The target is a DUF2187 domain-containing protein from Sporosarcina.

Target sequence: MKELIRLAFPRKDRPISDFVASRYVDEVISFNRNQHEVSGTIHKILENSVIVKISEADAEQIGAASNMTVVAHKNYTVE

Starting minibinder: DEEEEEEEVEEEIEIVERIIKLLKELKKEAKNNPEAREIIKKIAKALMEFLEELIDYFNGKFPDSIIDRMAKLWEKLVKLLQDQ

The predicted pose of the binder on its target:
Amino acid sequence: MKELIRLAFPRKDRPISDFVASRYVDEVISFNRNQHEVSGTIHKILENSVIVKISEADAEQIGAASNMTVVAHKNYTVE
Amino acid sequence: DEEEEEEEVEEEIEIVERIIKLLKELKKEAKNNPEAREIIKKIAKALMEFLEELIDYFNGKFPDSIIDRMAKLWEKLVKLLQDQ
């Protein structure tokens, strides 16, 4: 599946930044969405994004359809 | 070309959205059919992998409204897989 998608949407080779290399599963991160600051824990780390687990209350507040959402590495901060 | 990529993805998103609606309906009709529910889960997981890869691809280029739409569909699939 991933290989077929990467043929249609080829990615450029990029070095992993020190910031991204330092991320780990279950790390607490913060991001702003729909004018709300939300905290969550990293569930999975992708090349350009993290999958973050957030509370059901926060999901409802920001209009997310579930308690998991995808956040670009450039759009969140760590402590 | 970025404009061509976005137009192509918009068409694919419309198809995925229709499939998600059908999966939700089929899940209700397959309440007492474990084999059908397993097939529904496999299709949902494949769609999640597809959307996840595209969201991550575009997050490496630029933020825009198409990313938000794909993320919403991805989130709906998470909920579909979590619900009984």
């Amino acid at each position: 599946m991933k290989e077929l998608i990467r043929l249609a949407f080829p990615r450029k080779d990029r070095p992993i930044s020190d910031f991204v290399a330092s991320r780990y599963v279950d790390e607490v991160i913060s991001f702003n969405r729909n004018q709300h600051e939300v905290s969550g824990t990293i569930h999975k780390i992708l090349e350009n994004s993290v999958i973050v687990k957030i509370s059901e209350a926060d999901a409802e507040q920001i209009g997310a359809a579930s308690n998991m959402t995808v956040v670009a590495h450039k759009n969140y901060t760590v402590e | 070309d970025e404009e061509e990529e976005e137009e192509e993805v918009e068409e694919e998103i419309e198809i995925v959205e229709r499939i998600i609606k059908l999966l939700k309906e089929l899940k209700k009709e397959a309440k007492n059919n474990p084999e059908a529910r397993e097939i529904i889960k496999k299709i949902a997981k494949a769609l999640m992998e597809f959307l996840e890869e595209l969201i991550d691809y575009f997050n490496g280029k630029f933020p825009d409204s198409i990313i938000d739409r794909m993320a919403k569909l991805w989130e709906k699939l998470v909920k579909l897989l979590q619900d009984q």

All structures and binding outcomes here come from computation, and none is measured.

## Mutant 1

Problem: What happens when the binder takes Leu54 to Tyr, Asp56 to Trp and Asn59 to Leu?

Solution: Predicted binding is greatly reduced, and no reliable pose emerges. In the starting design, Asp56 of helix 2 forms a salt bridge with the target's Arg11 and hydrogen-bonds to its backbone at Glu47, Asn48 and Ser49. Bulky, uncharged Trp is unlikely to reproduce this network, although the other replacements may contribute.

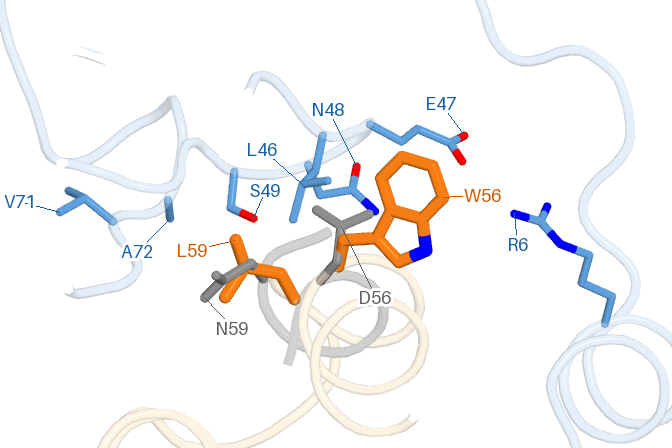
Asp56 to Trp and Asn59 to Leu near target Leu46 through Ser49 and Ala72, with old side chains gray, new ones orange and target residues blue. Throughout, dashed lines are the polar contacts of just the one model drawn; some don't hold up in repeat predictions, and the text doesn't count them.

## Mutant 2

Problem: How does Asn59 to Val fare alone, in the loop after helix 2?

Solution: Predicted binding is improved, making this the incumbent, or best design so far. Asn hydrogen-bonds to the target's Ser49 and touches Ala72, whereas Val rests against Ser49 and Val70, suggesting that a compact nonpolar group suits this spot. The pose also shifts, giving binder Asp64 a salt bridge with target Arg33.

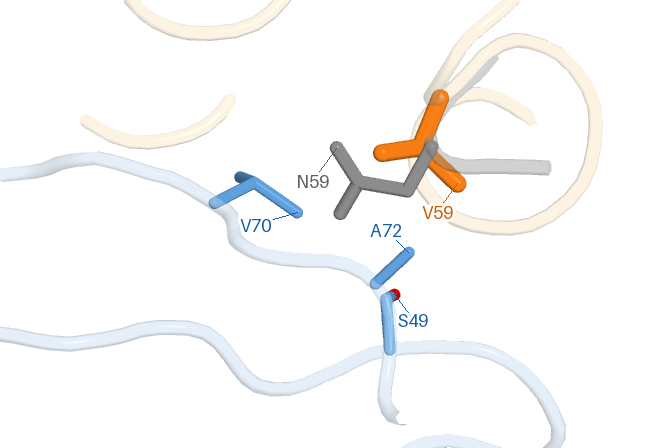
Asn59 to Val by target Ser49, Val70 and Ala72, with the old binder overlaid on the new pose.

## Mutant 3

Problem: What follows from Glu52 to Gln in helix 2 and Ile67 to Pro in helix 3?

Solution: Predicted binding is reduced. Neutral Gln loses the salt bridge to the target's Lys44, Pro loses Ile's contact with target Val70, and the pose moves. Proline also tends to disrupt helices, so either replacement could be responsible.

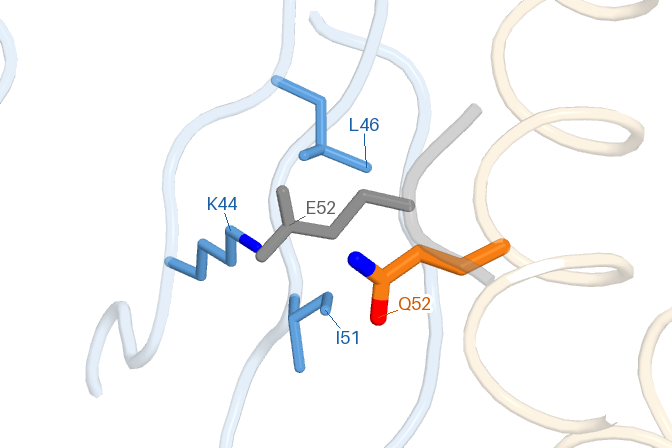
Glu52 to Gln beside target Lys44, Leu46 and Ile51.

## Mutant 4

Problem: How does the binder respond to Asn33 to Ser, Gly60 to Asp and Asp64 to Ser?

Solution: Predicted binding is essentially unchanged, and the incumbent stays. Loop residue Asp60 gains a salt bridge with the target's Lys74, while Ser64 in helix 3 gives up the one with Arg33. These may cancel, or both may matter little. Binder position 33 makes no lasting contact.

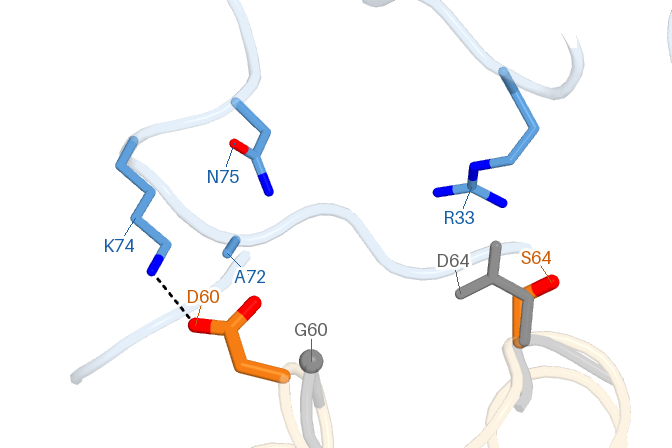
Gly60 to Asp and Asp64 to Ser near target Arg33 and Lys74.

## Mutant 5

Problem: What does Lys76 to Ile do in helix 3?

Solution: It leaves predicted binding about unchanged and is not kept. Neither side chain holds a contact with the target, which probably explains why losing the charge matters little.

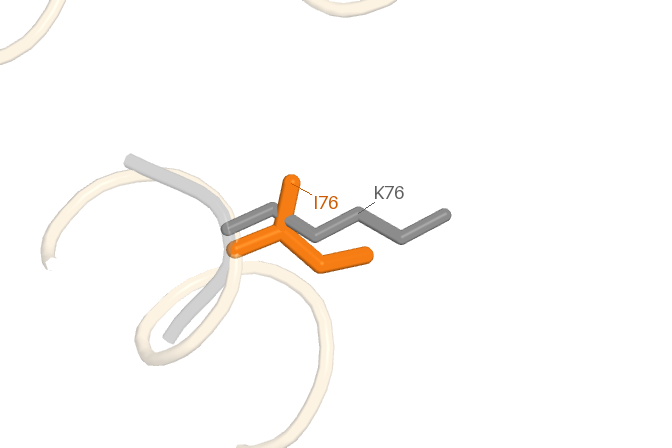
Lys76 to Ile, with no target residue near enough to draw.

## Mutant 6

Problem: What comes of Asp56 to Gly, Lys72 to Leu and Glu75 to Asp?

Solution: Predicted binding is sharply reduced, with no dependable pose. Gly has no side chain to hydrogen-bond with the target's Glu47 to Ser49 segment, and it may loosen helix 2. The helix 3 replacements could also disturb Lys72's contact with target Ser66 and Glu75's with target Lys53 and Met68.

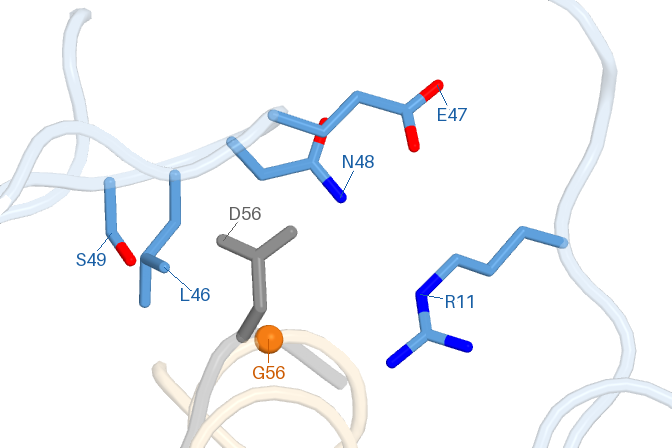
Asp56 to Gly near target Arg11 and Leu46 through Ser49, with the mutant overlaid on the earlier pose.

## Mutant 7

Problem: What is the effect of Tyr57 to Thr in helix 2?

Solution: This replacement reduces predicted binding. Tyr lies against the target's Phe9 and Arg11, while the shorter Thr only grazes Ala8. A broad aromatic ring can cover both a phenyl group and an arginine side chain, so the lost reach is the likely cause.

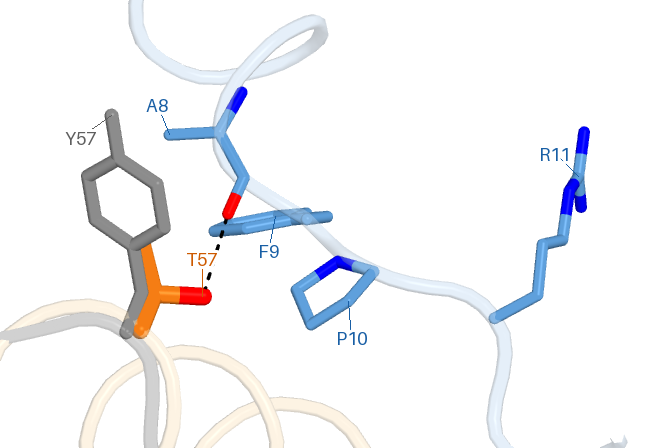
Tyr57 to Thr beside target Ala8 through Arg11.

## Mutant 8

Problem: How do Glu49 to Asp in helix 2 and Trp74 to Tyr in helix 3 fare together?

Solution: Predicted binding is improved, and both enter the incumbent. Tyr keeps Trp's contacts with the target's His43, Ile51 and Met68 but leaves Lys44, and binder Glu75 gains a hydrogen bond to target Ser66. Position 49 loses only a glancing contact with target Lys2. The smaller ring may seat helix 3 better, but neither replacement is tested alone.

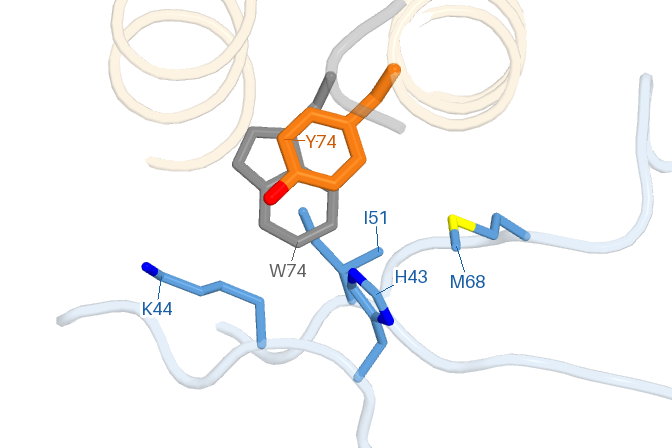
Trp74 to Tyr among target His43, Lys44, Ile51 and Met68.

## Mutant 9

Problem: What happens with Glu8 to Leu in helix 1 and Glu52 to Asp?

Solution: Predicted binding is greatly reduced. The contacts do not explain it: the shorter Asp52 still touches the target's Leu46 and forms the salt bridge with Lys44, while binder position 8 has no stable contact before or after.

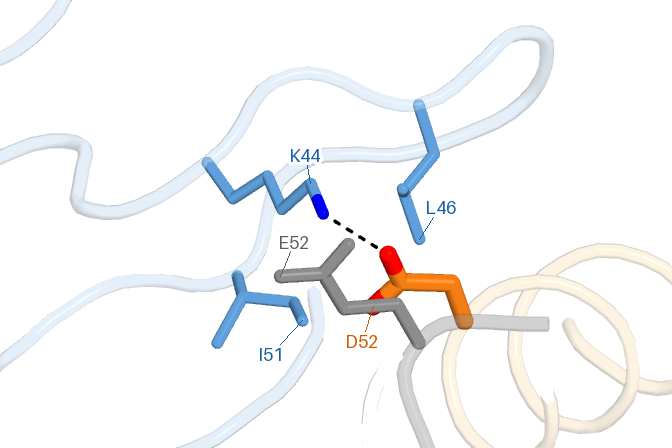
Glu52 to Asp near target Lys44, Leu46 and Ile51.

## Mutant 10

Problem: What does Glu75 to Ala do in helix 3?

Solution: Predicted binding is about unchanged, so Glu stays. Ala gives up the hydrogen bond to the target's Ser66 but still touches Met68, which binder Val78 now reaches too. That hydrogen bond appears dispensable.

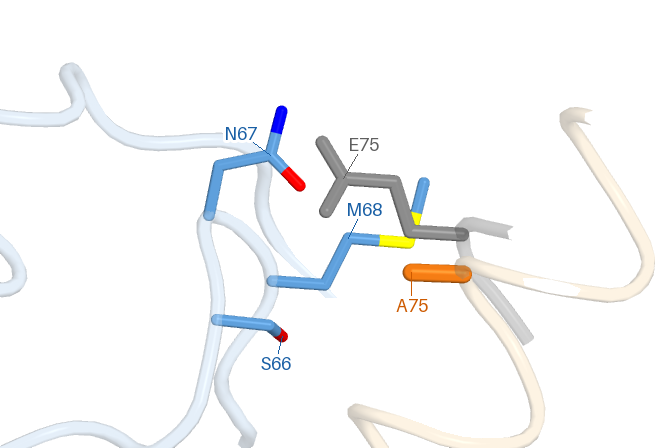
Glu75 to Ala by target Ser66, Asn67 and Met68.

## Mutant 11

Problem: What follows from Glu12 to Ile, Phe58 to Tyr and Arg69 to Lys?

Solution: The trio improves predicted binding and becomes the incumbent. In helix 2, Tyr58 meets the target's Phe9, where Phe58 has no lasting contact. Position 12 in helix 1 stays off the interface, and position 69 in helix 3 still only brushes target Ala65. The added aromatic contact is a plausible cause, though unproven.

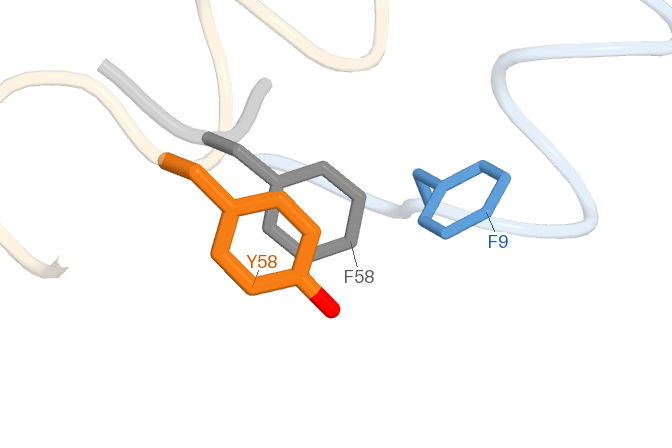
Phe58 to Tyr beside target Phe9.

## Mutant 12

Problem: How does the binder fare with Tyr57 to Glu, Tyr74 to His and Val78 to Lys?

Solution: Predicted binding is heavily reduced. Glu57 leaves the target's Phe9 and Arg11 for Leu7, His74 keeps target Ile51 but loses His43, and Lys78 touches His43 as Val does. The pose also shifts. Losing Tyr57 probably contributes, as in mutant 7.

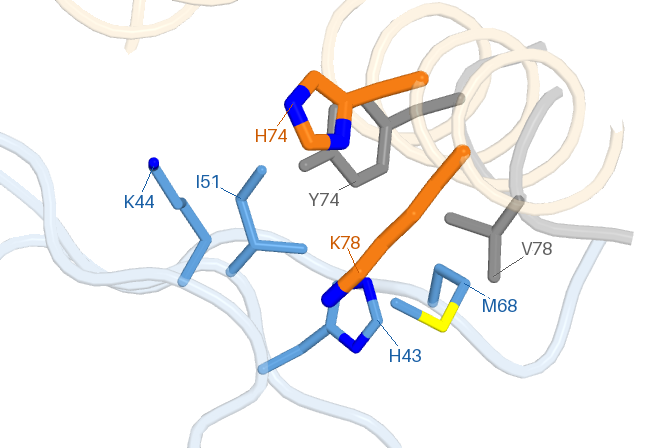
Tyr74 to His and Val78 to Lys near target His43, Ile51 and Met68.

## Mutant 13

Problem: What results from Glu52 to Ser, Glu53 to Lys and Lys72 to Phe?

Solution: Predicted binding is greatly reduced. In the incumbent, Glu52 forms salt bridges with the target's Lys2 and Lys44, and its helix 2 neighbor Glu53 with Arg6 and Arg11. All are lost, and Lys53 brings positive charge toward a positive surface, a likely penalty. Phe72 retains contact with target Ala65 and Ser66.

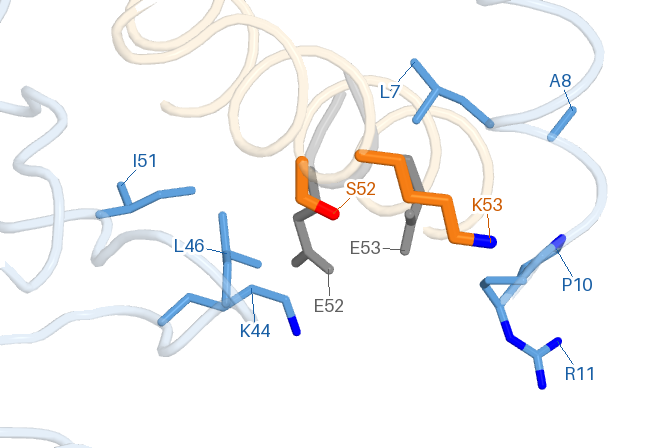
Glu52 to Ser and Glu53 to Lys near target Leu7, Arg11, Lys44 and Leu46.

## Mutant 14

Problem: What does Leu54 to Ala do in helix 2?

Solution: Predicted binding remains roughly unchanged, and Leu is retained. Ala still touches the target's Phe9, so a large side chain seems unnecessary here, perhaps because binder Tyr57 and Tyr58 also cover that ring.

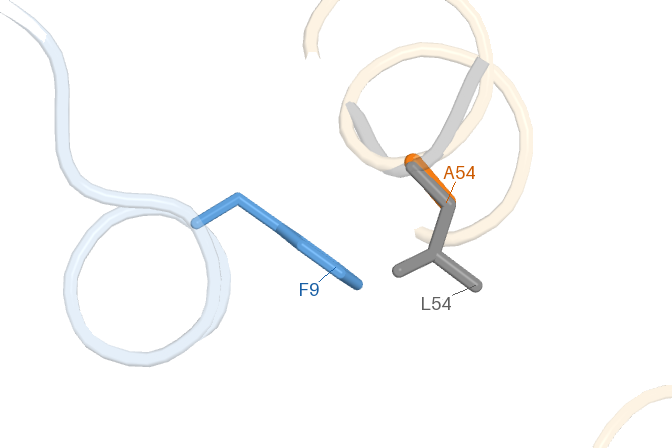
Leu54 to Ala beside target Phe9.

## Mutant 15

Problem: What is the effect of Glu11 to Lys in helix 1?

Solution: The charge reversal leaves predicted binding essentially unchanged and is not adopted. Neither residue engages the target, so charge presumably counts for little here.

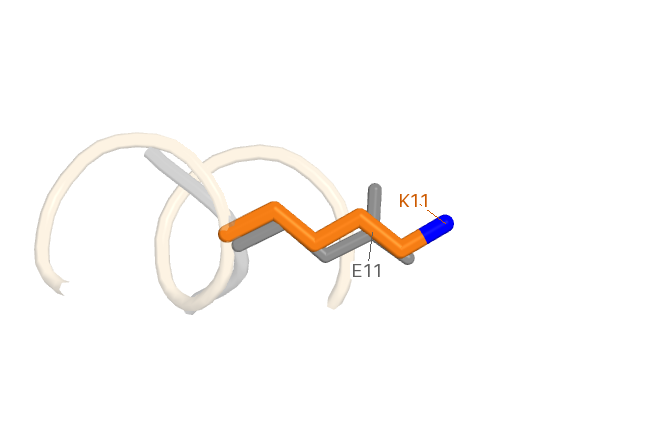
Glu11 to Lys, with no target residue within drawing range.

## Mutant 16

Problem: What comes of Glu52 to Gln, Asp56 to Gly and Asp64 to Asn?

Solution: Predicted binding is sharply reduced, and the binder finds no convincing pose. These replacements remove the acids paired with the target's Lys2, Lys44, Arg11 and Arg33, along with Asp56's hydrogen bonds. Their separate shares are unknown.

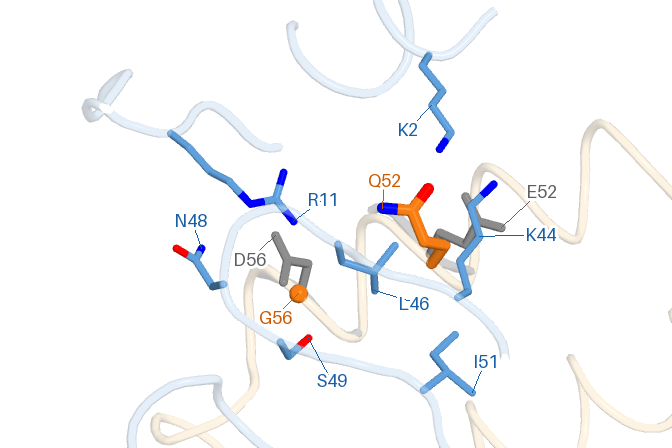
Asp56 to Gly and Glu52 to Gln near target Lys2, Arg11, Lys44 and Ser49, with the mutant overlaid on the earlier pose.

## Mutant 17

Problem: How does Leu54 to Ala combine with Gly60 to Asp?

Solution: Predicted binding is about unchanged, and neither is kept. Ala54 still meets the target's Phe9, and Asp60 again pairs with target Lys74. Since Ala54 alone makes little difference, this salt bridge apparently adds little, perhaps because water competes for both charges.

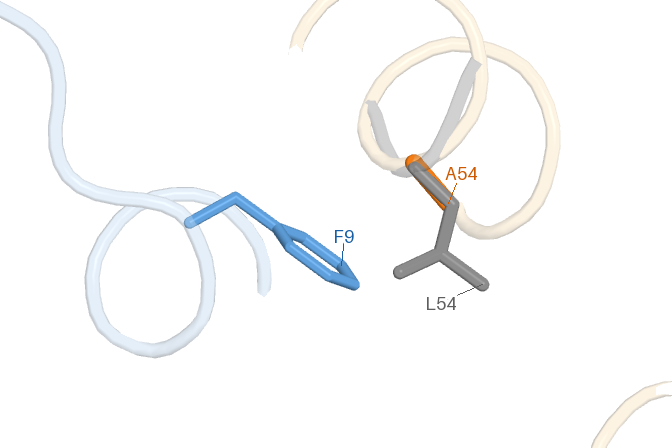
Leu54 to Ala against target Phe9.

## Mutant 18

Problem: What happens with Ile55 to Asn in helix 2 and Glu75 to Ala?

Solution: Predicted binding is greatly reduced. Ala75 alone is tolerated in mutant 10, on an earlier incumbent, which points toward Asn55. It still touches the target's Val70, but a polar amide probably suits that nonpolar surface poorly. Nearby, binder Asp56 loses its hold on target Glu47, and binder Val59 loses target Ser49.

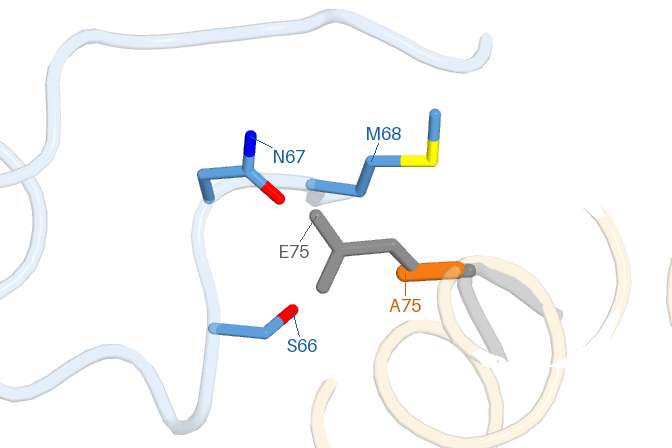
Glu75 to Ala near target Ser66, Asn67 and Met68.

## Mutant 19

Problem: What follows from Asp56 to Gly, Tyr58 to Phe and Tyr74 to Asp?

Solution: Predicted binding is greatly reduced, with no trustworthy pose. The mutant removes Asp56's polar network, alters a ring touching the target's Phe9, and puts a small acid where Tyr74 covers target His43 and Ile51. Any of these could contribute.

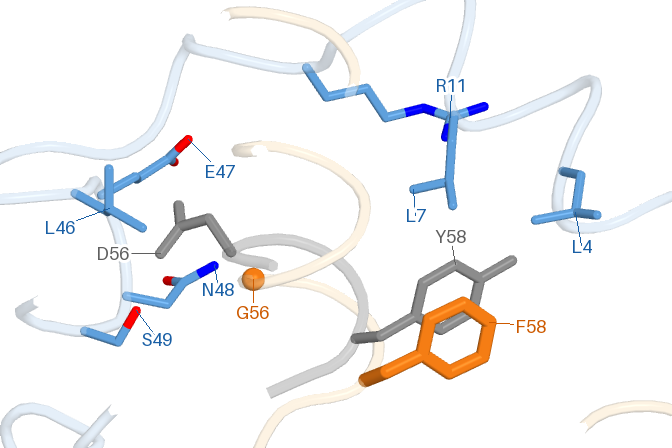
Asp56 to Gly and Tyr58 to Phe near target Leu7, Arg11 and Leu46 through Ser49, among the residues drawn.

## What the predictions favor

The best design is mutant 11, with predicted binding greatly improved over the start. It carries Glu12 to Ile, Glu49 to Asp, Phe58 to Tyr, Asn59 to Val, Arg69 to Lys and Trp74 to Tyr.

Final sequence: DEEEEEEEVEEIIEIVERIIKLLKELKKEAKNNPEAREIIKKIAKALMDFLEELIDYYVGKFPDSIIDKMAKLYEKLVKLLQDQ

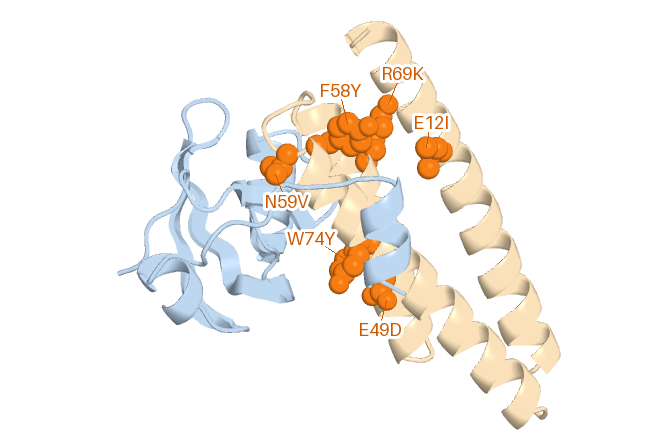
The final complex, with the target pale blue, the binder pale orange and side chains that differ from the start as orange spheres.

The predictions favor acids on binder helix 2: Glu52 facing the target's Lys2 and Lys44, Glu53 facing Arg6 and Arg11, and Asp56 pairing with Arg11 while hydrogen-bonding to the Glu47 to Ser49 backbone. Every mutant lacking Asp56 loses a reliable pose, although none of these acids is replaced alone.

Around them, the predictions favor an aromatic Tyr57 against target Phe9 and Arg11, and nonpolar Ile55 and Val59 against target Val70. Tyr58 by target Phe9 and Tyr74 by target His43 and Ile51 belong to improved combinations, so their individual value is less certain. Binder positions 11, 54, 75 and 76 tolerate the single replacements tried, and a salt bridge from position 60 brings no evident gain.

The changes to avoid, on these predictions, are removing or reversing the central charges, shrinking Tyr57 and placing a polar side chain at binder position 55.